The target is CutA divalent cation tolerance homolog, from Bilateria.

Target sequence: MVASPLLLLVRLSGRLSGGSASSRMAAEAPPAAAGLLSAAFVTCPNETVAKDIARALVERRLAACVNLLPRVTSIYRWQGAVEEDAEVLLMIKTRSSRVPALAEFVRSVHPYEVAEVISVPIQQGNPPYLRWVEEAVAPE

Starting nanobody, numbered sequentially along the chain: QLQLVESGGGLVQAGGSMRLSCAASGTPTILLMGWHRQAPGKQRELVAKIIADYTRYDDSVKGRFTISRDNTKNTVYLQMNSLKVEDTAVYYCAAIPFSGGEPVYWGQGTQVTVSS

Co-folded model of the target and the binder:
Amino acid sequence: MVASPLLLLVRLSGRLSGGSASSRMAAEAPPAAAGLLSAAFVTCPNETVAKDIARALVERRLAACVNLLPRVTSIYRWQGAVEEDAEVLLMIKTRSSRVPALAEFVRSVHPYEVAEVISVPIQQGNPPYLRWVEEAVAPE
Amino acid sequence: QLQLVESGGGLVQAGGSMRLSCAASGTPTILLMGWHRQAPGKQRELVAKIIADYTRYDDSVKGRFTISRDNTKNTVYLQMNSLKVEDTAVYYCAAIPFSGGEPVYWGQGTQVTVSS
Repeated sequence: MVASPLLLLVRLSGRLSGGSASSRMAAEAPPAAAGLLSAAFVTCPNETVAKDIARALVERRLAACVNLLPRVTSIYRWQGAVEEDAEVLLMIKTRSSRVPALAEFVRSVHPYEVAEVISVPIQQGNPPYLRWVEEAVAPE
Repeated sequence: QLQLVESGGGLVQAGGSMRLSCAASGTPTILLMGWHRQAPGKQRELVAKIIADYTRYDDSVKGRFTISRDNTKNTVYLQMNSLKVEDTAVYYCAAIPFSGGEPVYWGQGTQVTVSS
């Protein structure tokens, strides 16, 4: 299985960039990456639903990459009691400008009445990886 | 491109049963299939949907209606039991593919009429 040179660099960069992140953060968090990208999080009832939604997000270019975190435990209050469920969490890398469309798509396909979709901006990261995420996601 | 064809509608007495079918053809591969209905003078509303092995129903039909899907035939079914006059509506098949230009694809609808 042959990955493109860009995708291979992205996967290897996580291991090669174990050096000092603090000096890059202190120097000048590049404005081009700040706020332009987001990590979004979606909770799914099981792995089969999660894999299908993740694949659709990537195929529609609403996301560059989706990581599945299996076997998360969700603890919350519901109707006066604390509940505990086993679920799957999607961590989604995408453009911040696409998060509204991503959330609307997830809402349309998600099995829950109120789909859990939140996002946080990616403050900084490895520049070649951030560029890859930006290029992988359709701007509109 | 993706085309949806409903069948199985018609006239049925209250308390009766009816099964709707919707066959999908063309590309691309379908992520979610479902049924919506529109009663005269009302807005189209969700009845049931299925994604992977998970189903969701509107509260008004829980316990009476069952959605199922045959992925080998790209077909979704709606088994409607214990029908009530208020279930009278045009029923539309809906599909959301993994990819594609349109957010949702719709069938042309099939009339279900429940007589008292």

Every binding outcome here is computed from the interface of a predicted structure, and nothing is measured.

Round 1 puts glycine in place of Arg56 in the binder's CDR2, where the arginine lies against target Glu113 and forms a salt bridge with it. The predicted effect is negative relative to the starting design. Glycine keeps no consistent contact with the target, so the loss of both charge pairing and packing is the likely cost.

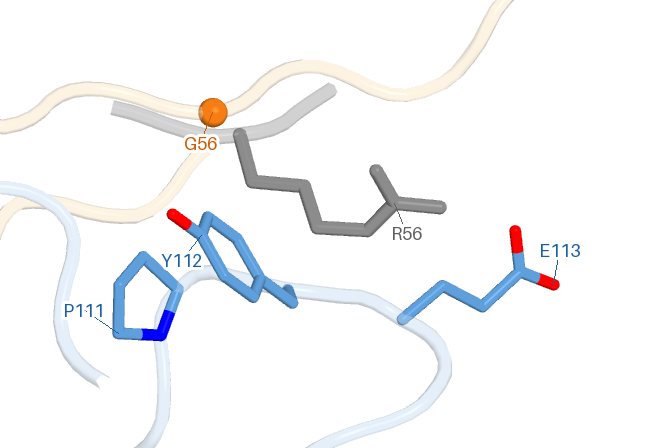
Glycine in place of Arg56, with the old side chain gray, the new residue orange, and target Pro111, Tyr112 and Glu113 blue. Throughout, dashed lines are the polar contacts of just the one model drawn; the description keeps to bonds found in a majority of the models.

Round 2 returns to the start and tries lysine in place of Arg56, the partner of target Glu113, with tyrosine in place of Ser99, a CDR3 residue that grazes target Glu59 and Arg60. Together they have a negative predicted effect. Lysine retains the salt bridge but loses the packing, while tyrosine stays on the fringe. A positive charge alone may not replace arginine's broad, flat end, though either substitution could be responsible.

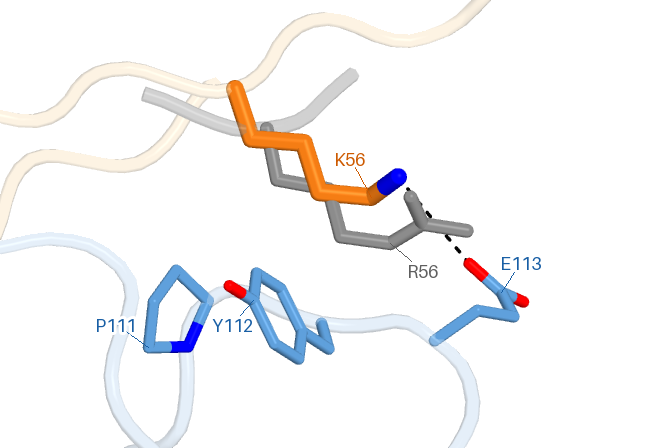
Lysine in place of Arg56, near target Pro111, Tyr112 and Glu113.

In round 3, proline goes in place of Phe98. This CDR3 ring rests on Asp52, Arg55 and Ala56 of a target helix, and its backbone hydrogen-bonds to target Arg60. The predicted effect is strongly negative. No reliable binding pose emerges, so there are no new contacts to read. Proline removes the aromatic surface and restricts the backbone, and either could unsettle the loop.

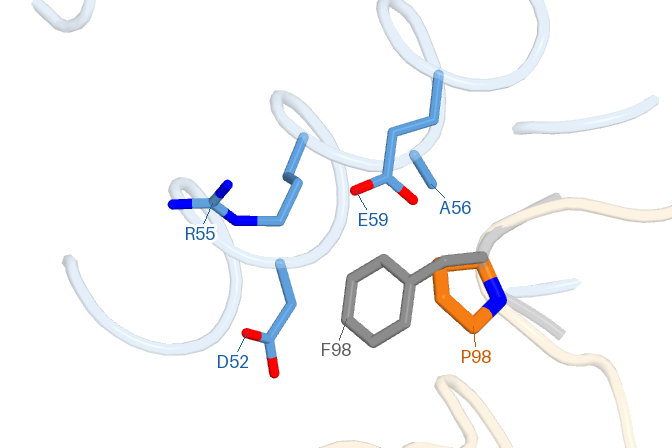
Proline in place of Phe98, with target Asp52, Arg55, Ala56 and Glu59.

Round 4 combines alanine in place of Leu32, a CDR1 residue touching target Val109, with leucine in place of Ser99, beside target Glu59 and Arg60. The pair comes out negative in the prediction. Alanine still reaches Val109, leucine settles against Arg60, and binder Lys49 and Arg56 gain packing with target Pro111 and Tyr112, respectively. These contacts do not explain the decline, although alanine may cover Val109 less fully.

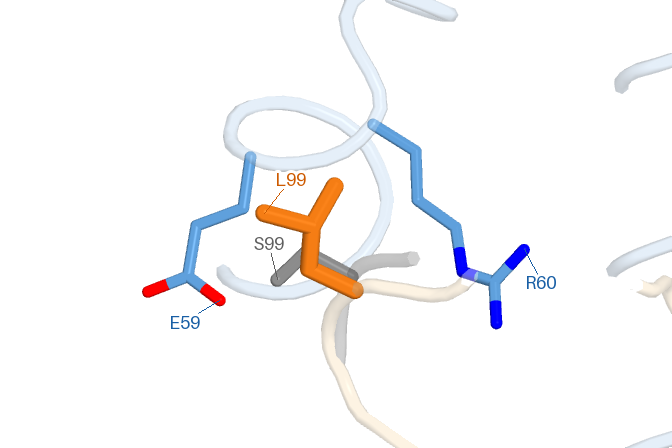
Leucine in place of Ser99, beside target Glu59 and Arg60.

Round 5 tests tyrosine in place of Phe98, adding a hydroxyl to the ring that lies over target Asp52, Arg55 and Ala56. Here the predicted effect is negative. Tyrosine preserves the packing and the backbone bond to target Arg60, and adds a hydrogen bond to Asp52. One possibility is that this bond does not repay the cost of taking polar groups out of water.

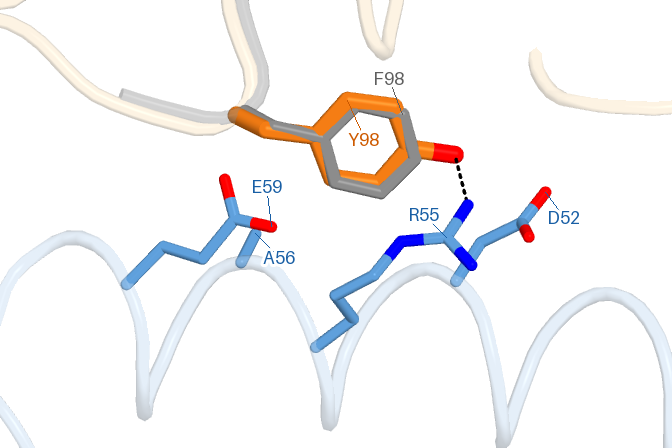
Tyrosine in place of Phe98, with target Asp52, Arg55, Ala56 and Glu59.

Round 6 has phenylalanine in place of Ile96, a CDR3 side chain nestled against target Ser108 and Val109. The result is a large negative predicted effect, and the binder cannot be placed with confidence. A rigid ring may be too bulky for the space that isoleucine occupies at the end of this target helix.

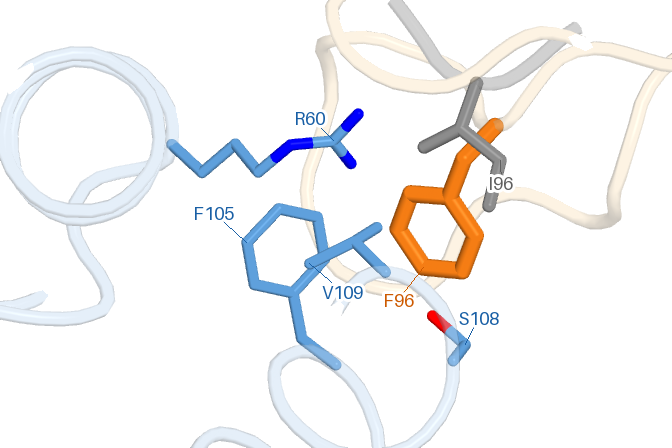
Phenylalanine in place of Ile96, with target Arg60, Phe105, Ser108 and Val109.

Round 7 brings asparagine in place of Arg56, which pairs with target Glu113, and proline in place of Glu102, a CDR3 residue that only brushes target Arg60. Their predicted effect is strongly negative, with no dependable pose. The short, neutral asparagine cannot form a salt bridge, and proline may distort CDR3, but their shares cannot be separated.

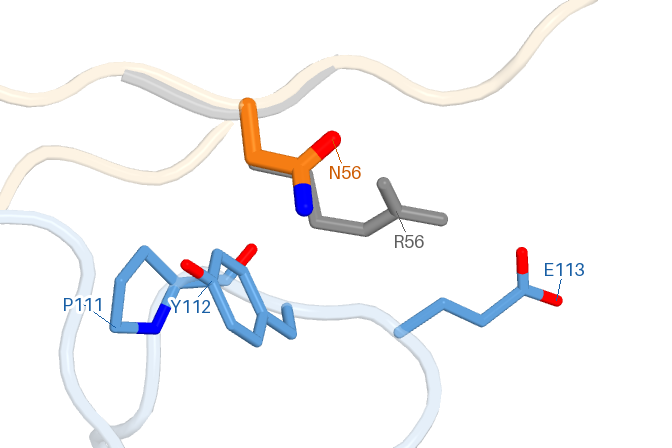
Asparagine in place of Arg56, overlaid on the earlier design's pose, with target Pro111, Tyr112 and Glu113.

Round 8, still working from the start, puts glutamine in place of Phe98, the ring covering target Asp52, Arg55 and Ala56. The prediction shows a negative effect. Glutamine keeps the contacts with Arg55, Ala56 and Arg60 of the target, but trades packing on Asp52 for a hydrogen bond to its backbone. Binder Tyr54 also picks up target Val49. A flexible amide probably covers the helix less well than a ring.

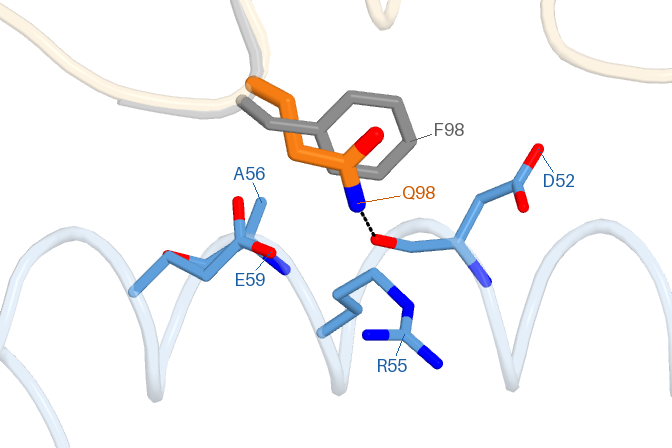
Glutamine in place of Phe98, with target Asp52, Arg55, Ala56 and Glu59.

Round 9 places asparagine in place of Pro103, a CDR3 residue in glancing contact with target Arg60. The predicted effect is positive, and this becomes the best design so far. Asparagine makes no lasting target contact, while binder Tyr54 gains packing against target Val49. That gain also appears in round 8, so it is a weak explanation. The benefit may be indirect, through a less constrained CDR3 backbone.

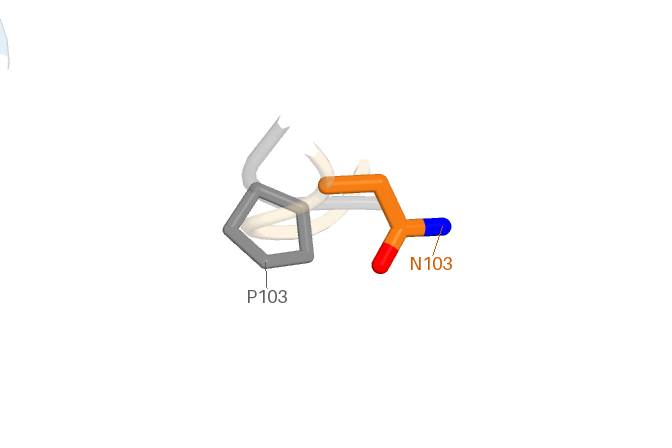
Asparagine in place of Pro103, with no target residue near enough to draw.

With Asn103 carried forward, round 10 tries tryptophan in place of Tyr54 and glutamate in place of Phe98. The CDR2 tyrosine touches target Pro45, Val49 and Pro111, and the phenylalanine covers target Asp52, Arg55 and Ala56. The combined predicted effect is negative. Tryptophan loses Val49, while glutamate loses Asp52 and sits close to target Glu59. Repulsion between the acids is plausible, though the larger ring may contribute.

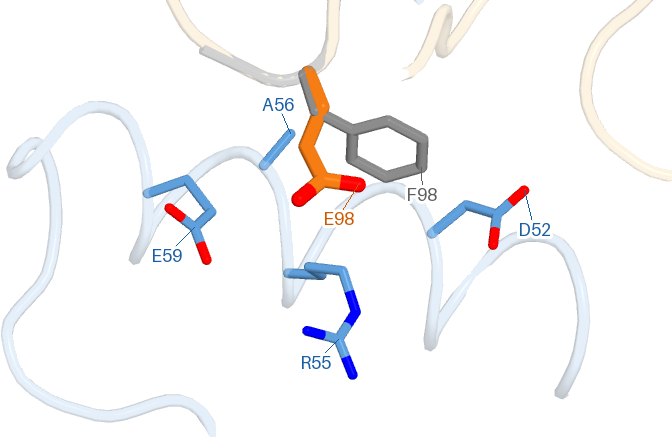
Glutamate in place of Phe98, with target Asp52, Arg55, Ala56 and Glu59.

Round 11 changes CDR1, with leucine in place of Pro28 and arginine in place of Thr29. Neither old residue contacts the target consistently. The pair has a positive predicted effect, and both substitutions join Asn103 in the best design so far. Leucine stays out of the interface, while arginine forms a salt bridge with target Glu59. That bridge is the visible candidate for the gain, but removing proline could also help position the loop.

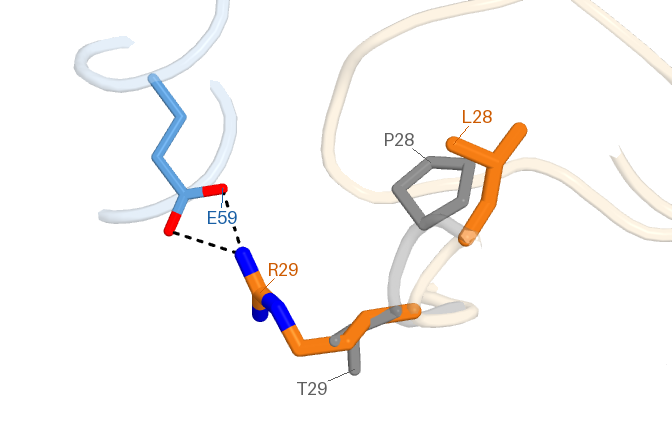
Arginine in place of Thr29 and leucine in place of Pro28, with target Glu59.

Round 12 uses valine in place of Leu31, a CDR1 residue that meets target Asp52 on one helix and Phe105 and Val109 on another. Against the new best, the predicted effect is negative. Valine retains only Asp52, which suggests that it is too short to reach the hydrophobic surface of the second helix.

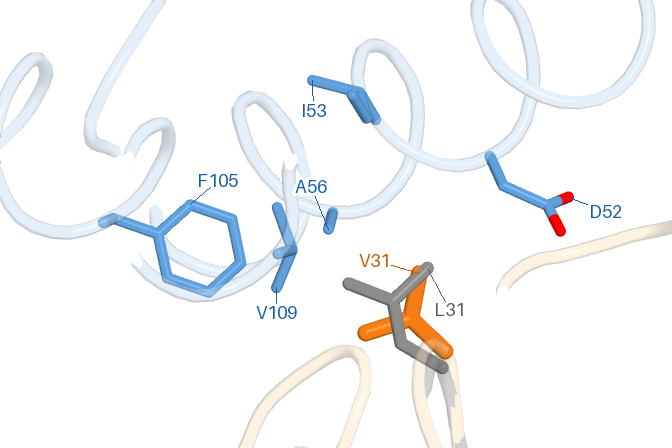
Valine in place of Leu31, with target Asp52, Ile53, Ala56, Phe105 and Val109.

Round 13 puts glutamine in place of Phe98 in the updated background, where the ring still lies on target Asp52, Arg55 and Ala56. This time the predicted effect is strongly negative. Glutamine bonds to the Asp52 backbone and keeps target Ala56 and Arg60, but loses Arg55. In CDR2, binder Asp53 loses a hydrogen bond to target Thr48, and binder Tyr54 loses target Val49. This wider disturbance may explain why the penalty exceeds that of round 8.

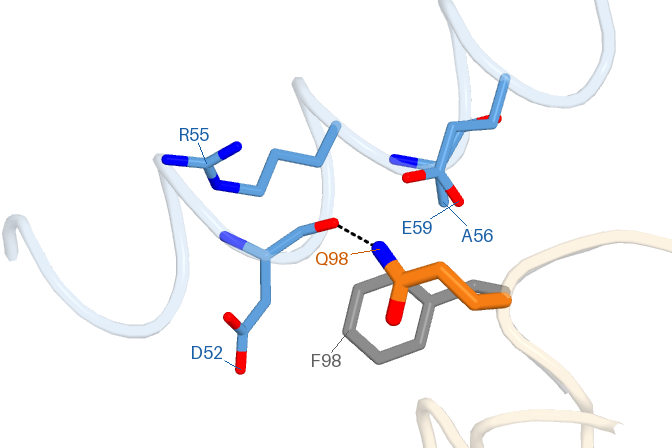
Glutamine in place of Phe98, beside target Asp52, Arg55, Ala56 and Glu59.

Round 14 pairs tyrosine in place of Ile96, which contacts target Ser108 and Val109, with tryptophan in place of Ser99, which now leans on target Glu59. The predicted effect is negative by a wide margin. Both rings keep those partners and binder Arg56 gains target Pro111, but binder Ile51 loses Val109. Crowding at position 96 would agree with round 6, although the tryptophan's part is unresolved.

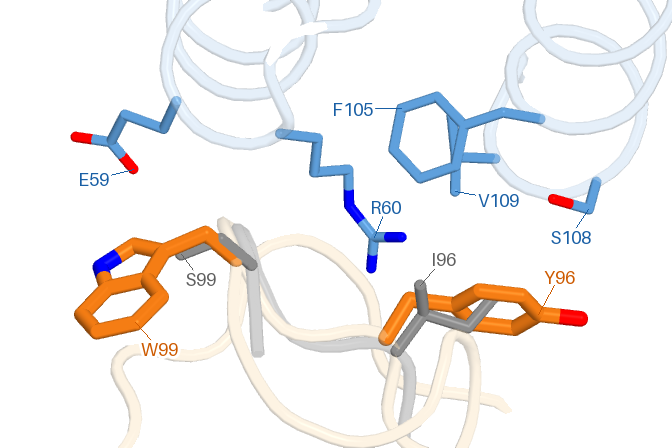
Tyrosine in place of Ile96 and tryptophan in place of Ser99, with target Glu59, Arg60, Phe105, Ser108 and Val109.

Round 15 introduces tyrosine in place of Arg29, the salt-bridge partner of target Glu59, and valine in place of Ile51, a CDR2 residue seated among target Val49, Ile53, Val109 and Pro111. A strongly negative predicted effect follows. Tyrosine finds no stable partner, and valine merely skims Val49 and Val109. Losing a charge pair and hydrophobic packing together probably accounts for the size of the drop.

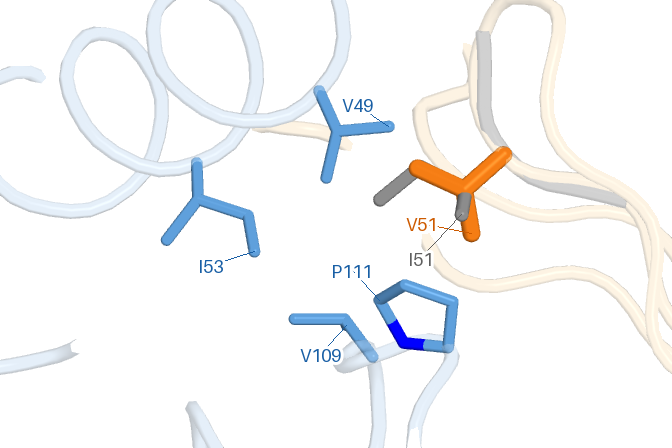
Valine in place of Ile51, with target Val49, Ile53, Val109 and Pro111.

In round 16, alanine goes in place of Tyr54, whose ring touches target Pro45, Val49 and Pro111. The predicted effect is positive, so Ala54 is carried into the best design so far. Alanine keeps only Pro111, but binder Lys49 gains a hydrogen bond to the backbone of target Ser108, and binder Arg56 gains packing on Pro111. Removing the ring may let its neighbors settle closer, a reading compatible with the tryptophan variant in round 10.

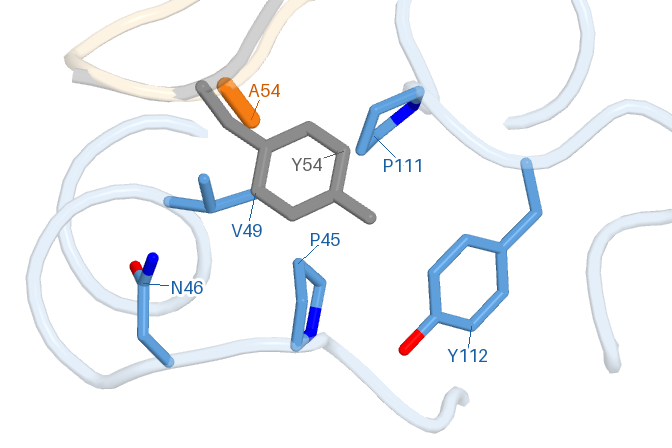
Alanine in place of Tyr54, with target Pro45, Asn46, Val49, Pro111 and Tyr112.

Round 17 sets threonine in place of Arg29, which pairs with target Glu59, and alanine in place of Pro97, whose CDR3 backbone hydrogen-bonds to target Arg60. For this pair, the predicted effect is negative. The backbone bond survives, but the salt bridge disappears, and binder Ser99 loses its hydrogen bond and packing with Glu59. That points toward the Glu59 contacts, though a looser CDR3 could also matter.

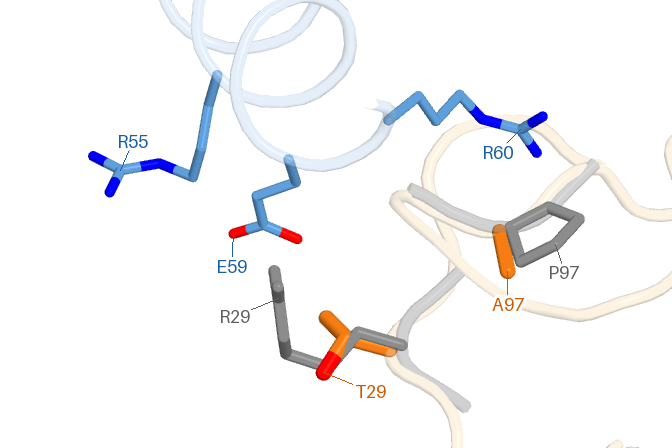
Alanine in place of Pro97 and threonine in place of Arg29, with target Arg55, Glu59 and Arg60.

Round 18 tries serine in place of Ala52, a CDR2 residue resting against target Thr48 and Val49. The predicted effect is roughly neutral, and alanine stays. Serine keeps that packing and adds a hydrogen bond to target Asp52, while binder Asp53 loses its bond to Thr48. The gain and loss may simply cancel.

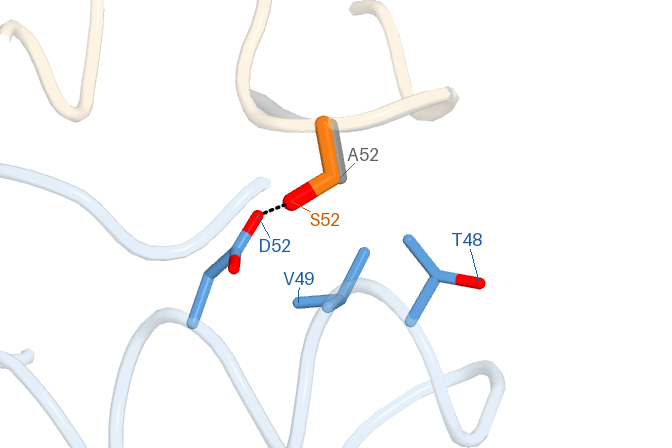
Serine in place of Ala52, with target Thr48, Val49 and Asp52.

The overall best design comes from round 16 and differs from the start by Leu28, Arg29, Ala54 and Asn103. Its predicted binding is far better, and its interface is modelled with confidence.

Final sequence: QLQLVESGGGLVQAGGSMRLSCAASGTLRILLMGWHRQAPGKQRELVAKIIADATRYDDSVKGRFTISRDNTKNTVYLQMNSLKVEDTAVYYCAAIPFSGGENVYWGQGTQVTVSS

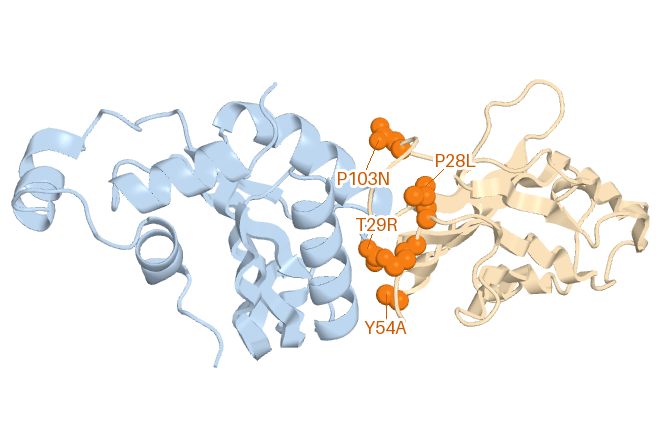
The whole final complex, with the target pale blue, the binder pale orange, and side chains that differ from the start as orange spheres.

For this target, the predictions favor closely fitted aliphatic side chains around target Val109, supplied by binder Leu31, Leu32, Ile51 and Ile96. Binder position 98 prefers phenylalanine over every alternative tried against target Asp52, Arg55 and Ala56, while the backbones of binder Pro97 and Phe98 hold target Arg60.

Around that center, the favored designs have arginine at binder position 29 pairing with target Glu59, which binder Ser99 also contacts. They keep arginine at 56, which in the final model lies against target Pro111 and Glu113. Binder Lys49 bonds to the backbone of target Ser108 and His110, and binder Asp53 to target Asn46 and Thr48. Small residues suit the neighboring binder positions, with alanine at 54 and alanine or serine at 52, and asparagine is preferred to proline at 103.

The predictions argue against shortening binder Leu31, stripping the side chain from Arg56, placing an aromatic ring at 96, or using proline or a polar residue at 98. Smaller residues at 32 and 51, bulky ones at 99, and an acid beside target Glu59 also look unfavorable, though that evidence comes only from paired substitutions.